Scientist: One lysine stands out on this face of the growth inhibitor PemK, a charged residue beside a hydrophobic patch. The target comes from Pseudomonadota, and the binder is a helical miniprotein of 66 residues.

Target sequence: MATYPTPIPGLVLRYTYLWKSEFDEGKVDGRKHRPCVVVVCVEDVDGHKVVTVAPITHTPPEDSSRAIELTPATRRRLGLDEEKNWIIATEVNSFDWPGPDLVLTSRQQYAYGELPAVVFNALKEKILREGEKLKVVGRT

Starting binder: NEKEIKKIAKEAKPIIENAKKGKYSEKEKKEAVKEFVKIAKKHLKKPPPEALKILILLVKHLILTN

Backbone model:
């Protein structure tokens, strides 16, 4: 049986992400399992963790400055498919770890691996740049 | 909410820029985090919105890891 990883910032998980637009329509579950990057993890007084993730998508963003296109080398290292994809920096989901929306990858692990530090640092900066515009959906 | 974030960003700008440039020693990183937390608390009167909580955590992580 697979064990849960430690959800450190930069870890790429397989997760059933719920888009803010879907949440606003009243949906409670995401449509697809997708790679998602852990942005922050907070541990509460009871030892429970709350994790915040940003989604990776094959849908090209309307504004590329608010997203990060992954390179082929990064996709291969993480075991992602070869189609173009982007980390979206304009929205996140937060959830109690490990939560019901975590999904095993084809390798029977919850994580694909860690994002390269340079890429994760760029993601942090883009999310910070969003400021109050950052969309947050709570799954807890 | 927007007003709080803008005030925090303005006052924290030197700290954030120094962290991004890698100018802090490990001891200075801890002091920079304390100074950033003071700036954030100065402008917060009520429990912050979730987005602001996440942004504050990201700045702390940026300071400590650069």
């Amino acid at each position: 049986m697979a064990t849960y990883p430690t959800p450190i910032p930069g870890l790429v998980l397989r997760y059933t992400y719920l888009w803010k637009s879907e949440f606003d329509e009243g949906k409670v579950d995401g449509r697809k399992h997708r790679p998602c990057v852990v942005v922050v993890c907070v541990e509460d007084v009871d030892g429970h963790k709350v994790v915040t993730v940003a989604p990776i998508t094959h849908t090209p963003p309307e504004d590329s400055s608010r997203a990060i296109e992954l390179t082929p080398a990064t996709r291969r290292r993480l075991g992602l498919d070869e189609e173009k994809n982007w980390i979206i920096a304009t929205e996140v989901n937060s959830f109690d770890w490990p939560g019901p929306d975590l999904v095993l990858t084809s390798r029977q692990q919850y994580a694909y691996g860690e994002l390269p530090a340079v890429v994760f640092n760029a993601l942090k900066e883009k999310i910070l740049r969003e400021g109050e515009k950052l969309k947050v959906v709570g799954r807890t | 909410n927007e007003k709080e974030i803008k005030k925090i960003a303005k006052e924290a700008k030197p700290i954030i820029e120094n962290a991004k440039k890698g100018k802090y020693s490990e001891k200075e990183k801890k002091e920079a985090v304390k100074e950033f937390v003071k700036i954030a608390k100065k402008h917060l009167k009520k429990p912050p919105p979730e987005a602001l909580k996440i942004l504050i955590l990201l700045v702390k992580h940026l300071i400590l890891t650069n």

How do they meet?

Colleague: Every structure and outcome here is a computer prediction, not a measurement. That lysine, target Lys124, hydrogen-bonds to His61 and Thr65 on the binder's third helix. The same helix lays Ile54, Leu55, Leu57, Leu58 and Val59 across the patch, while the first helix reaches target Glu132. Each step alters the parent, meaning the best binder so far.

Scientist: Binder Lys20, in the first helix, only grazes target Glu125. Suppose someone swaps in Lys20Phe. Is that a predicted upgrade for binding?

Colleague: Yes, a large one, and this becomes the parent. Phe20 rests against target Glu125 and Leu128, probably extending the hydrophobic interface with its ring. Elsewhere, binder Ile5 gains target Gly131, while binder His61 loses its packing against target Lys124.

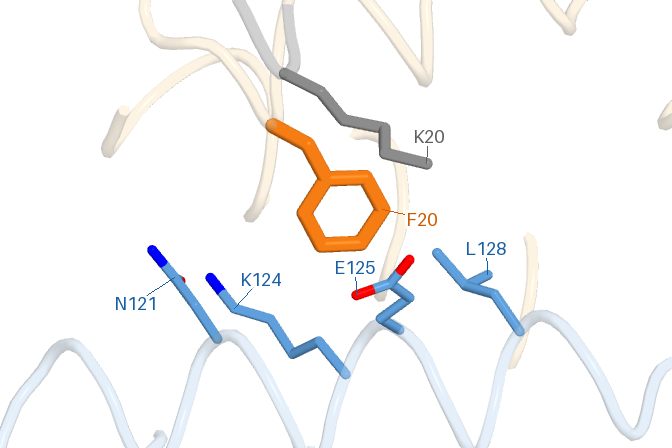
Lys20Phe, with the old side chain gray, the new one orange, and target Asn121, Lys124, Glu125 and Leu128 blue. Throughout, dashed lines are the polar contacts of just the one model drawn; only those that persist from model to model count as bonds in the text.

Scientist: Binder Lys60, in the third helix, has no lasting target contact. In which direction does Lys60Ile push modelled binding?

Colleague: Sharply downward, so Lys60 stays. The variant has no reliable placement on the target, and the parent's contacts don't explain why.

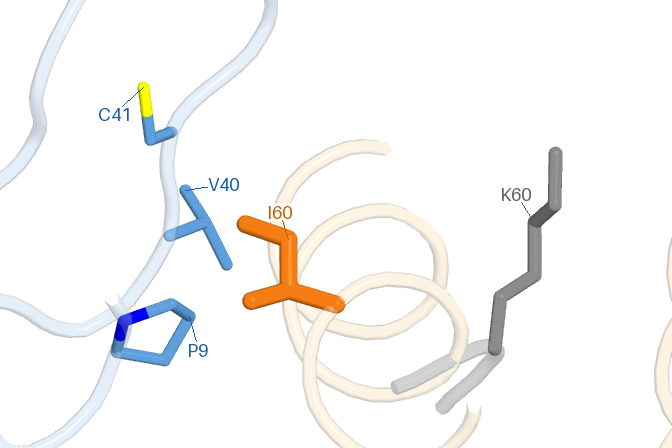
Lys60Ile overlaid on the parent's pose, near target Pro9, Val40 and Cys41.

Scientist: Binder Lys3, in the first helix, has no regular target partner, and Leu62, in the third, skims target Asn121, Lys124 and Leu128. Does Lys3Glu with Leu62Val show enhanced predicted affinity?

Colleague: Yes, enhanced, and both carry forward. Glu3 still has no partner, but Val62 settles against target Lys124, as binder Phe20 and His61 now do. The smaller side chain may allow a closer fit, though this step can't apportion credit.

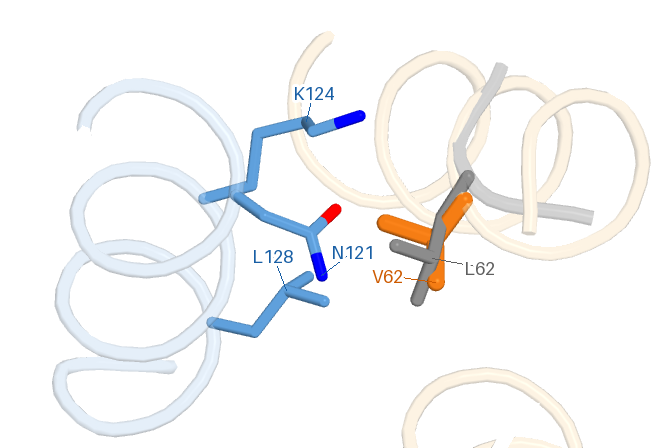
Leu62Val beside target Asn121, Lys124 and Leu128.

Scientist: Binder Glu50, early in the third helix, brushes target Val136. Rate Glu50Pro as positive, negative or null for computed affinity.

Colleague: Null, most likely, so the parent stands. Proline sits more firmly on target Val136, but binder Thr65 loses its hydrogen bond to target Lys124. The effects may cancel.

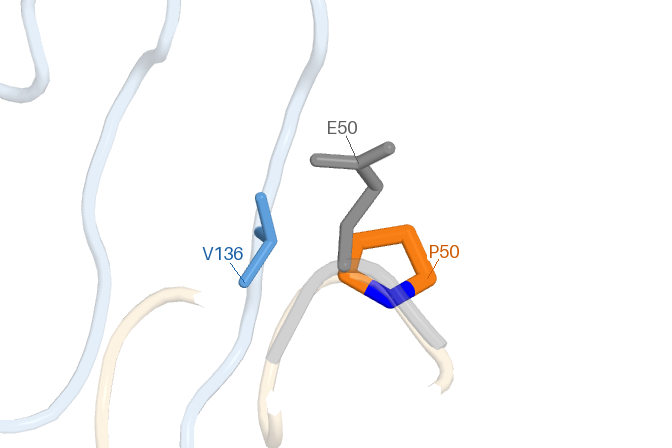
Glu50Pro next to target Val136.

Scientist: Binder Ile54, in the third helix, lies on the target's strands at Thr52 and Val136. Would Ile54Gln be an upgrade?

Colleague: No, a severe predicted downgrade, and it is dropped. No convincing bound arrangement emerges. A polar amide is probably costly to bury against this largely nonpolar surface.

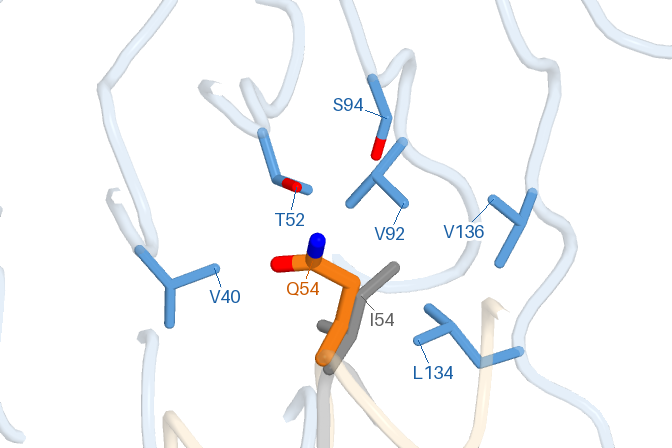
Ile54Gln overlaid on the parent's pose, near target Thr52, Leu134 and Val136.

Scientist: Now take Ile54Val, at that same site, with Val62Asp, where the valine meets target Lys124. Which way does the pair push binding?

Colleague: Far downward in the prediction, so neither is kept. The binder's position becomes uncertain. Aspartate might seem a natural partner for lysine, but it could be facing the hydrocarbon stem instead of the charged tip. Shortening binder Ile54 may also hurt.

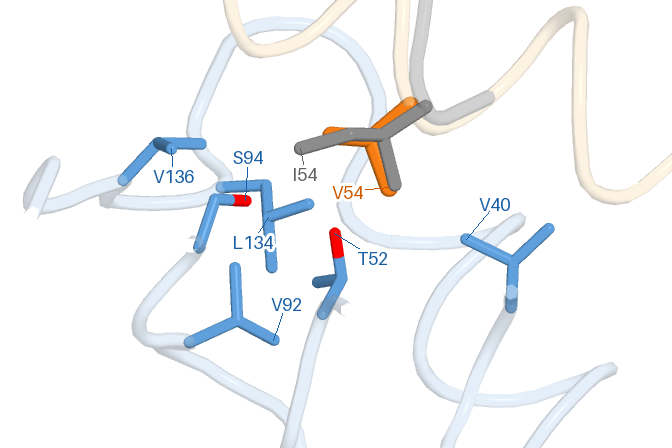
Ile54Val among target Val40, Thr52, Leu134 and Val136.

Scientist: Binder Ile5 touches target Gly131 and Glu132, while binder Leu58 nestles among target Val39, Val40, Lys124, Ile127 and Leu128. Does Ile5Gly with Leu58Tyr enhance expected affinity?

Colleague: No, it is greatly diminished, and the parent remains. There is no trustworthy complex to inspect. Tyrosine may crowd an enclosed site, while glycine removes a side chain and tends to loosen helices. Either could be responsible.

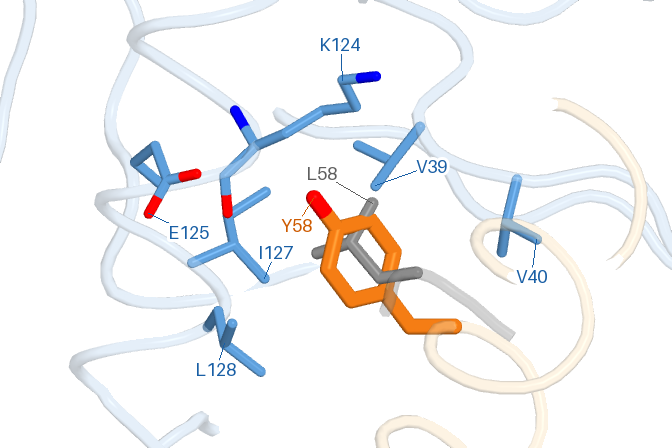
Leu58Tyr among target Val39, Val40, Lys124, Ile127 and Leu128.

Scientist: Binder Val62 leans on target Lys124. How do you rate Val62Leu, which restores the original residue while keeping binder Glu3?

Colleague: Most likely negative for predicted affinity, so valine stays. Leucine again makes only glancing contact. Binder Phe20 and His61 lose their packing on target Lys124, and binder Lys6 loses its contact with target Glu132. This isolates the valine's benefit, which plausibly comes from letting its neighbours close in.

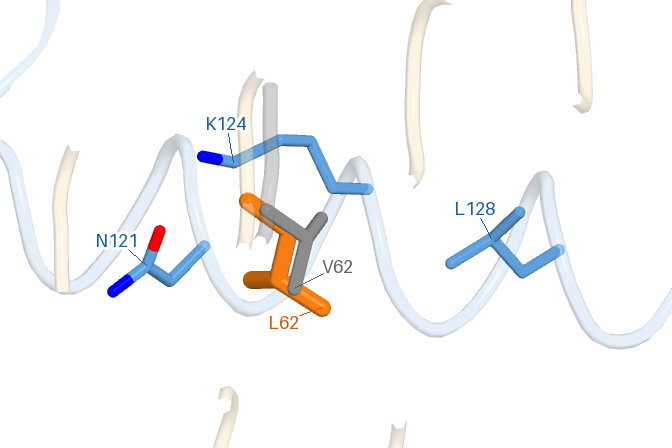
Val62Leu beside target Asn121, Lys124 and Leu128.

Scientist: Suppose Ile54Thr replaces the isoleucine lying on target Thr52 and Val136. Is that an upgrade?

Colleague: No, a predicted downgrade, and it is set aside. Thr54 trades those partners for target Leu134. Threonine branches like isoleucine, which may explain why it fares better than glutamine, but it seems too short or too polar to cover the same surface.

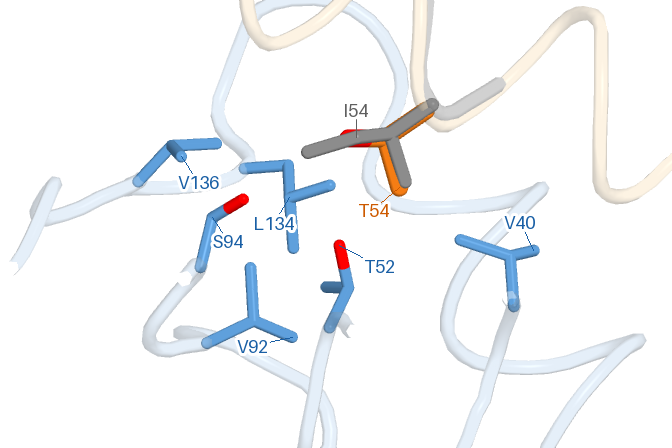
Ile54Thr near target Thr52, Leu134 and Val136.

Scientist: Binder Phe20 now covers target Lys124, Glu125 and Leu128. In which direction does Phe20Ser move computed binding?

Colleague: Steeply downward, so the ring is retained. Serine holds no stable contact. Binder Ile5 also loses target Gly131, binder Lys6 loses target Glu132, and a hydrogen bond from binder Asn66 to target Asn121 disappears. With lysine and serine both far behind, a large nonpolar group here appears to help seat the whole binder.

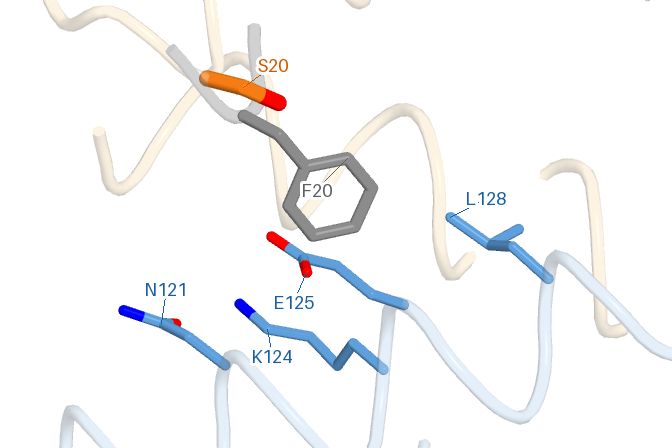
Phe20Ser facing target Asn121, Lys124, Glu125 and Leu128.

Scientist: Binder Val59, in the third helix, meets target Leu128. Does Val59Ile show enhanced predicted affinity over the parent?

Colleague: No, diminished, and valine is kept. Isoleucine touches the same residue, so the contacts offer no explanation. Perhaps there is little room for another methyl group.

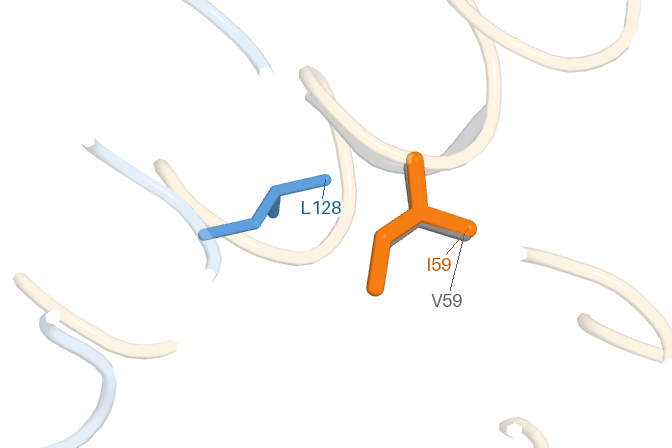
Val59Ile next to target Leu128.

Scientist: Binder Leu55 lies against target Ile127, Leu128 and Gly131, and the binder's terminal Asn66 hydrogen-bonds to target Asn121. Rate Leu55Met with Asn66Leu.

Colleague: Strongly negative for modelled affinity, so both are discarded. Met55 keeps its partners and adds target Leu134, while Leu66 touches target Asn121 without the hydrogen bond. Binder Thr65 loses its bond to target Lys124, and the first helix sheds some packing. Those losses may outweigh the new contacts, but neither substitution can be blamed alone.

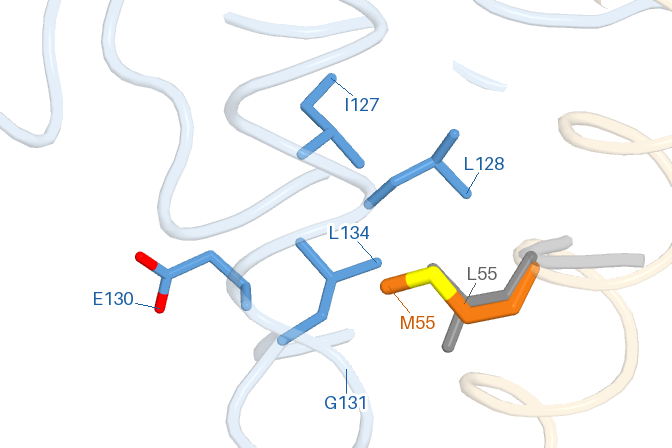
Leu55Met among target Ile127, Leu128, Gly131 and Leu134.

Scientist: Binder Ile5 sits on target Gly131 and Glu132, and binder Val62 on target Lys124. Would swapping in Ile5Ser and Val62Ala be an upgrade?

Colleague: No, the prediction is a downgrade, and the parent is unchanged. Ser5 keeps only target Glu132, and Ala62 hardly reaches target Lys124. Binder Ile54 also shifts from target Thr52 to Leu134. Both new side chains may be too small, though their effects can't be separated.

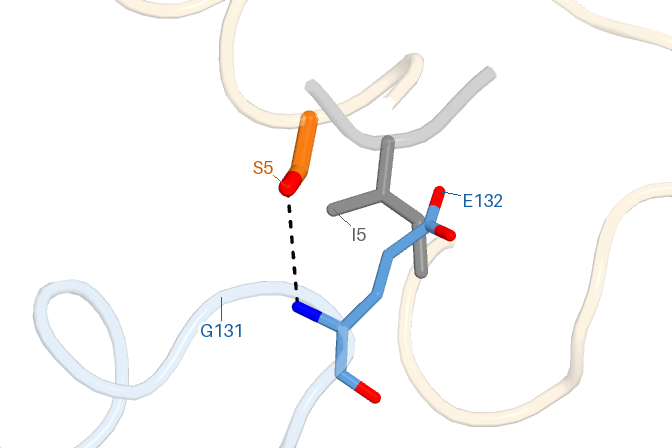
Ile5Ser beside target Gly131 and Glu132.

Scientist: Staying with the valine against target Lys124, where does Val62Trp push expected binding?

Colleague: A long way down, so it isn't adopted. The variant finds no dependable docking position. Tryptophan is probably too bulky, which fits leucine also trailing valine here.

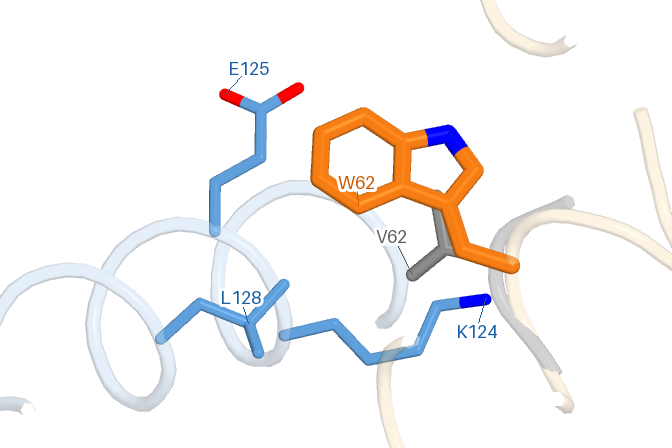
Val62Trp near target Lys124, Glu125 and Leu128.

Scientist: Binder Ala51, in the third helix, lightly touches target Leu134 and Val136. Does Ala51Thr enhance computed affinity?

Colleague: No, it is comparable, and alanine stays. Threonine grazes those residues and target Gly131, while binder Leu55 loses target Ile127. This edge position seems to tolerate a little extra bulk without profiting from it.

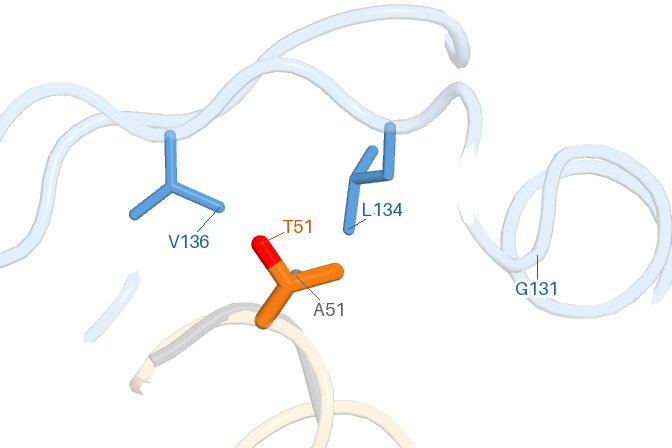
Ala51Thr near target Gly131, Leu134 and Val136.

Scientist: Back to binder Leu55, on target Ile127, Leu128 and Gly131. Is Leu55Val positive, negative or null for predicted affinity?

Colleague: Negative, most likely, so leucine remains. Valine misses target Ile127, and although binder Ala51 and Ile54 gain contacts, the first helix loses packing around target Gly131 and Glu132. The shorter side chain may let the binder settle at a less favorable angle.

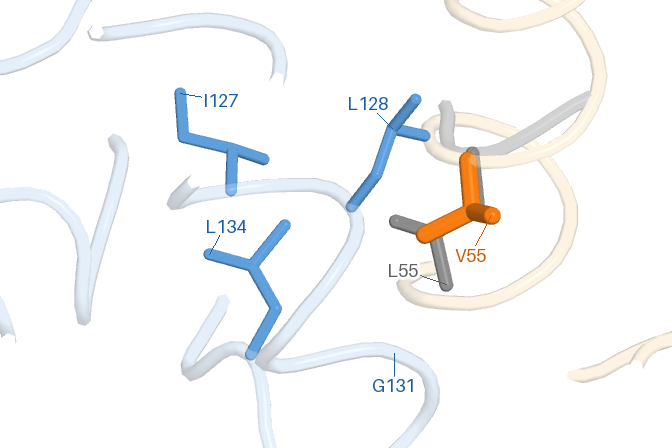
Leu55Val among target Ile127, Leu128, Gly131 and Leu134.

Scientist: Binder Ala9, in the first helix, makes no consistent target contact. Suppose someone swaps in Ala9Leu. Is that an upgrade?

Colleague: Yes, a predicted upgrade, and it becomes the parent. Leu9 reaches target Gly131. Glycine has no side chain and leaves a hollow on a helix surface, which the longer leucine probably helps fill.

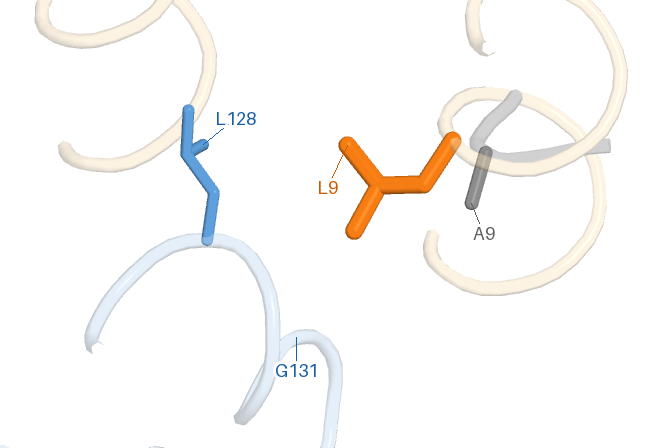
Ala9Leu facing target Leu128 and Gly131.

Scientist: Binder His61 rests on target Pro9 and Lys124 and hydrogen-bonds to that lysine. In which direction does His61Asn push modelled binding?

Colleague: Nowhere much; it stays put, and histidine is retained. Asparagine gives up the packing but preserves the hydrogen bond, suggesting that the ring is dispensable when a polar partner remains.

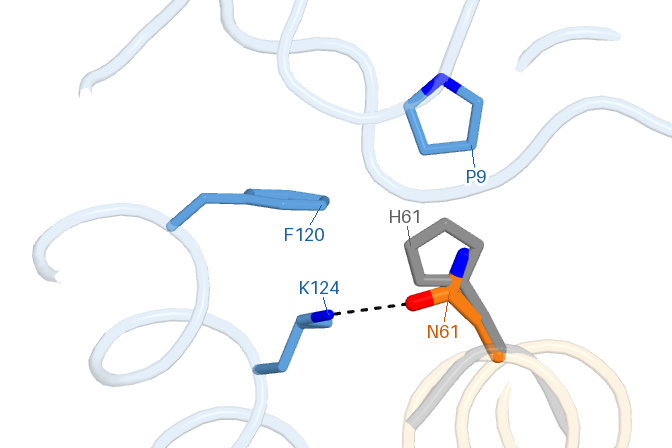
His61Asn near target Pro9, Phe120 and Lys124.

Scientist: Binder Thr65, at the end of the third helix, also hydrogen-bonds to target Lys124. Does Thr65Phe show enhanced predicted affinity?

Colleague: No, diminished, so threonine stays. Phe65 finds no lasting contact, and binder Asn66 switches its hydrogen bond from target Asn121 to Lys124. Losing the hydroxyl probably costs an interaction that the ring does nothing to replace.

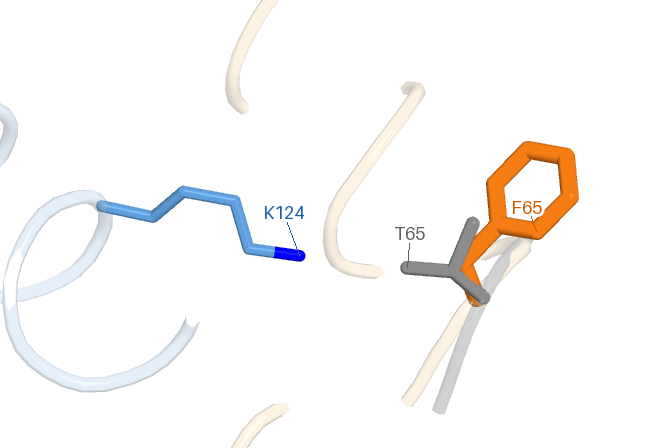
Thr65Phe beside target Lys124.

Scientist: Which design comes out best overall?

Colleague: The one carrying Lys3Glu, Ala9Leu, Lys20Phe and Leu62Val. It is predicted to bind far better than the starting design, with a confidently modelled interface.

Its sequence: NEEEIKKILKEAKPIIENAFKGKYSEKEKKEAVKEFVKIAKKHLKKPPPEALKILILLVKHVILTN

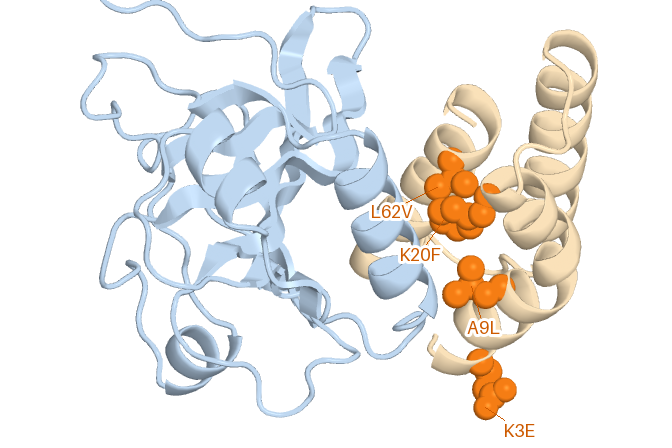
The final complex, with the target pale blue, the binder pale orange and the side chains that differ from the start as orange spheres.

Scientist: So what does this target want from a binder?

Colleague: The predictions favor a closely fitted aliphatic face on the binder's third helix. Ile54 covers target Thr52 and Val136, Leu55 and Val59 meet target Leu128, and Leu57 and Leu58 lie on target Val40, though no step tests those last two leucines individually. From the first helix, they favor an aromatic ring at position 20 over target Lys124, Glu125 and Leu128, and a leucine at position 9 against target Gly131.

Around target Lys124, they favor a compact valine at binder position 62 and hydrogen-bonding side chains nearby: histidine or asparagine at 61, and threonine at 65. In the binder, they argue against polar residues at 54, shortening 55, extra bulk at 59 or 62, serine or lysine at 20, and phenylalanine at 65. They also disfavor isoleucine in place of binder Lys60, even though that lysine has no regular partner on the target.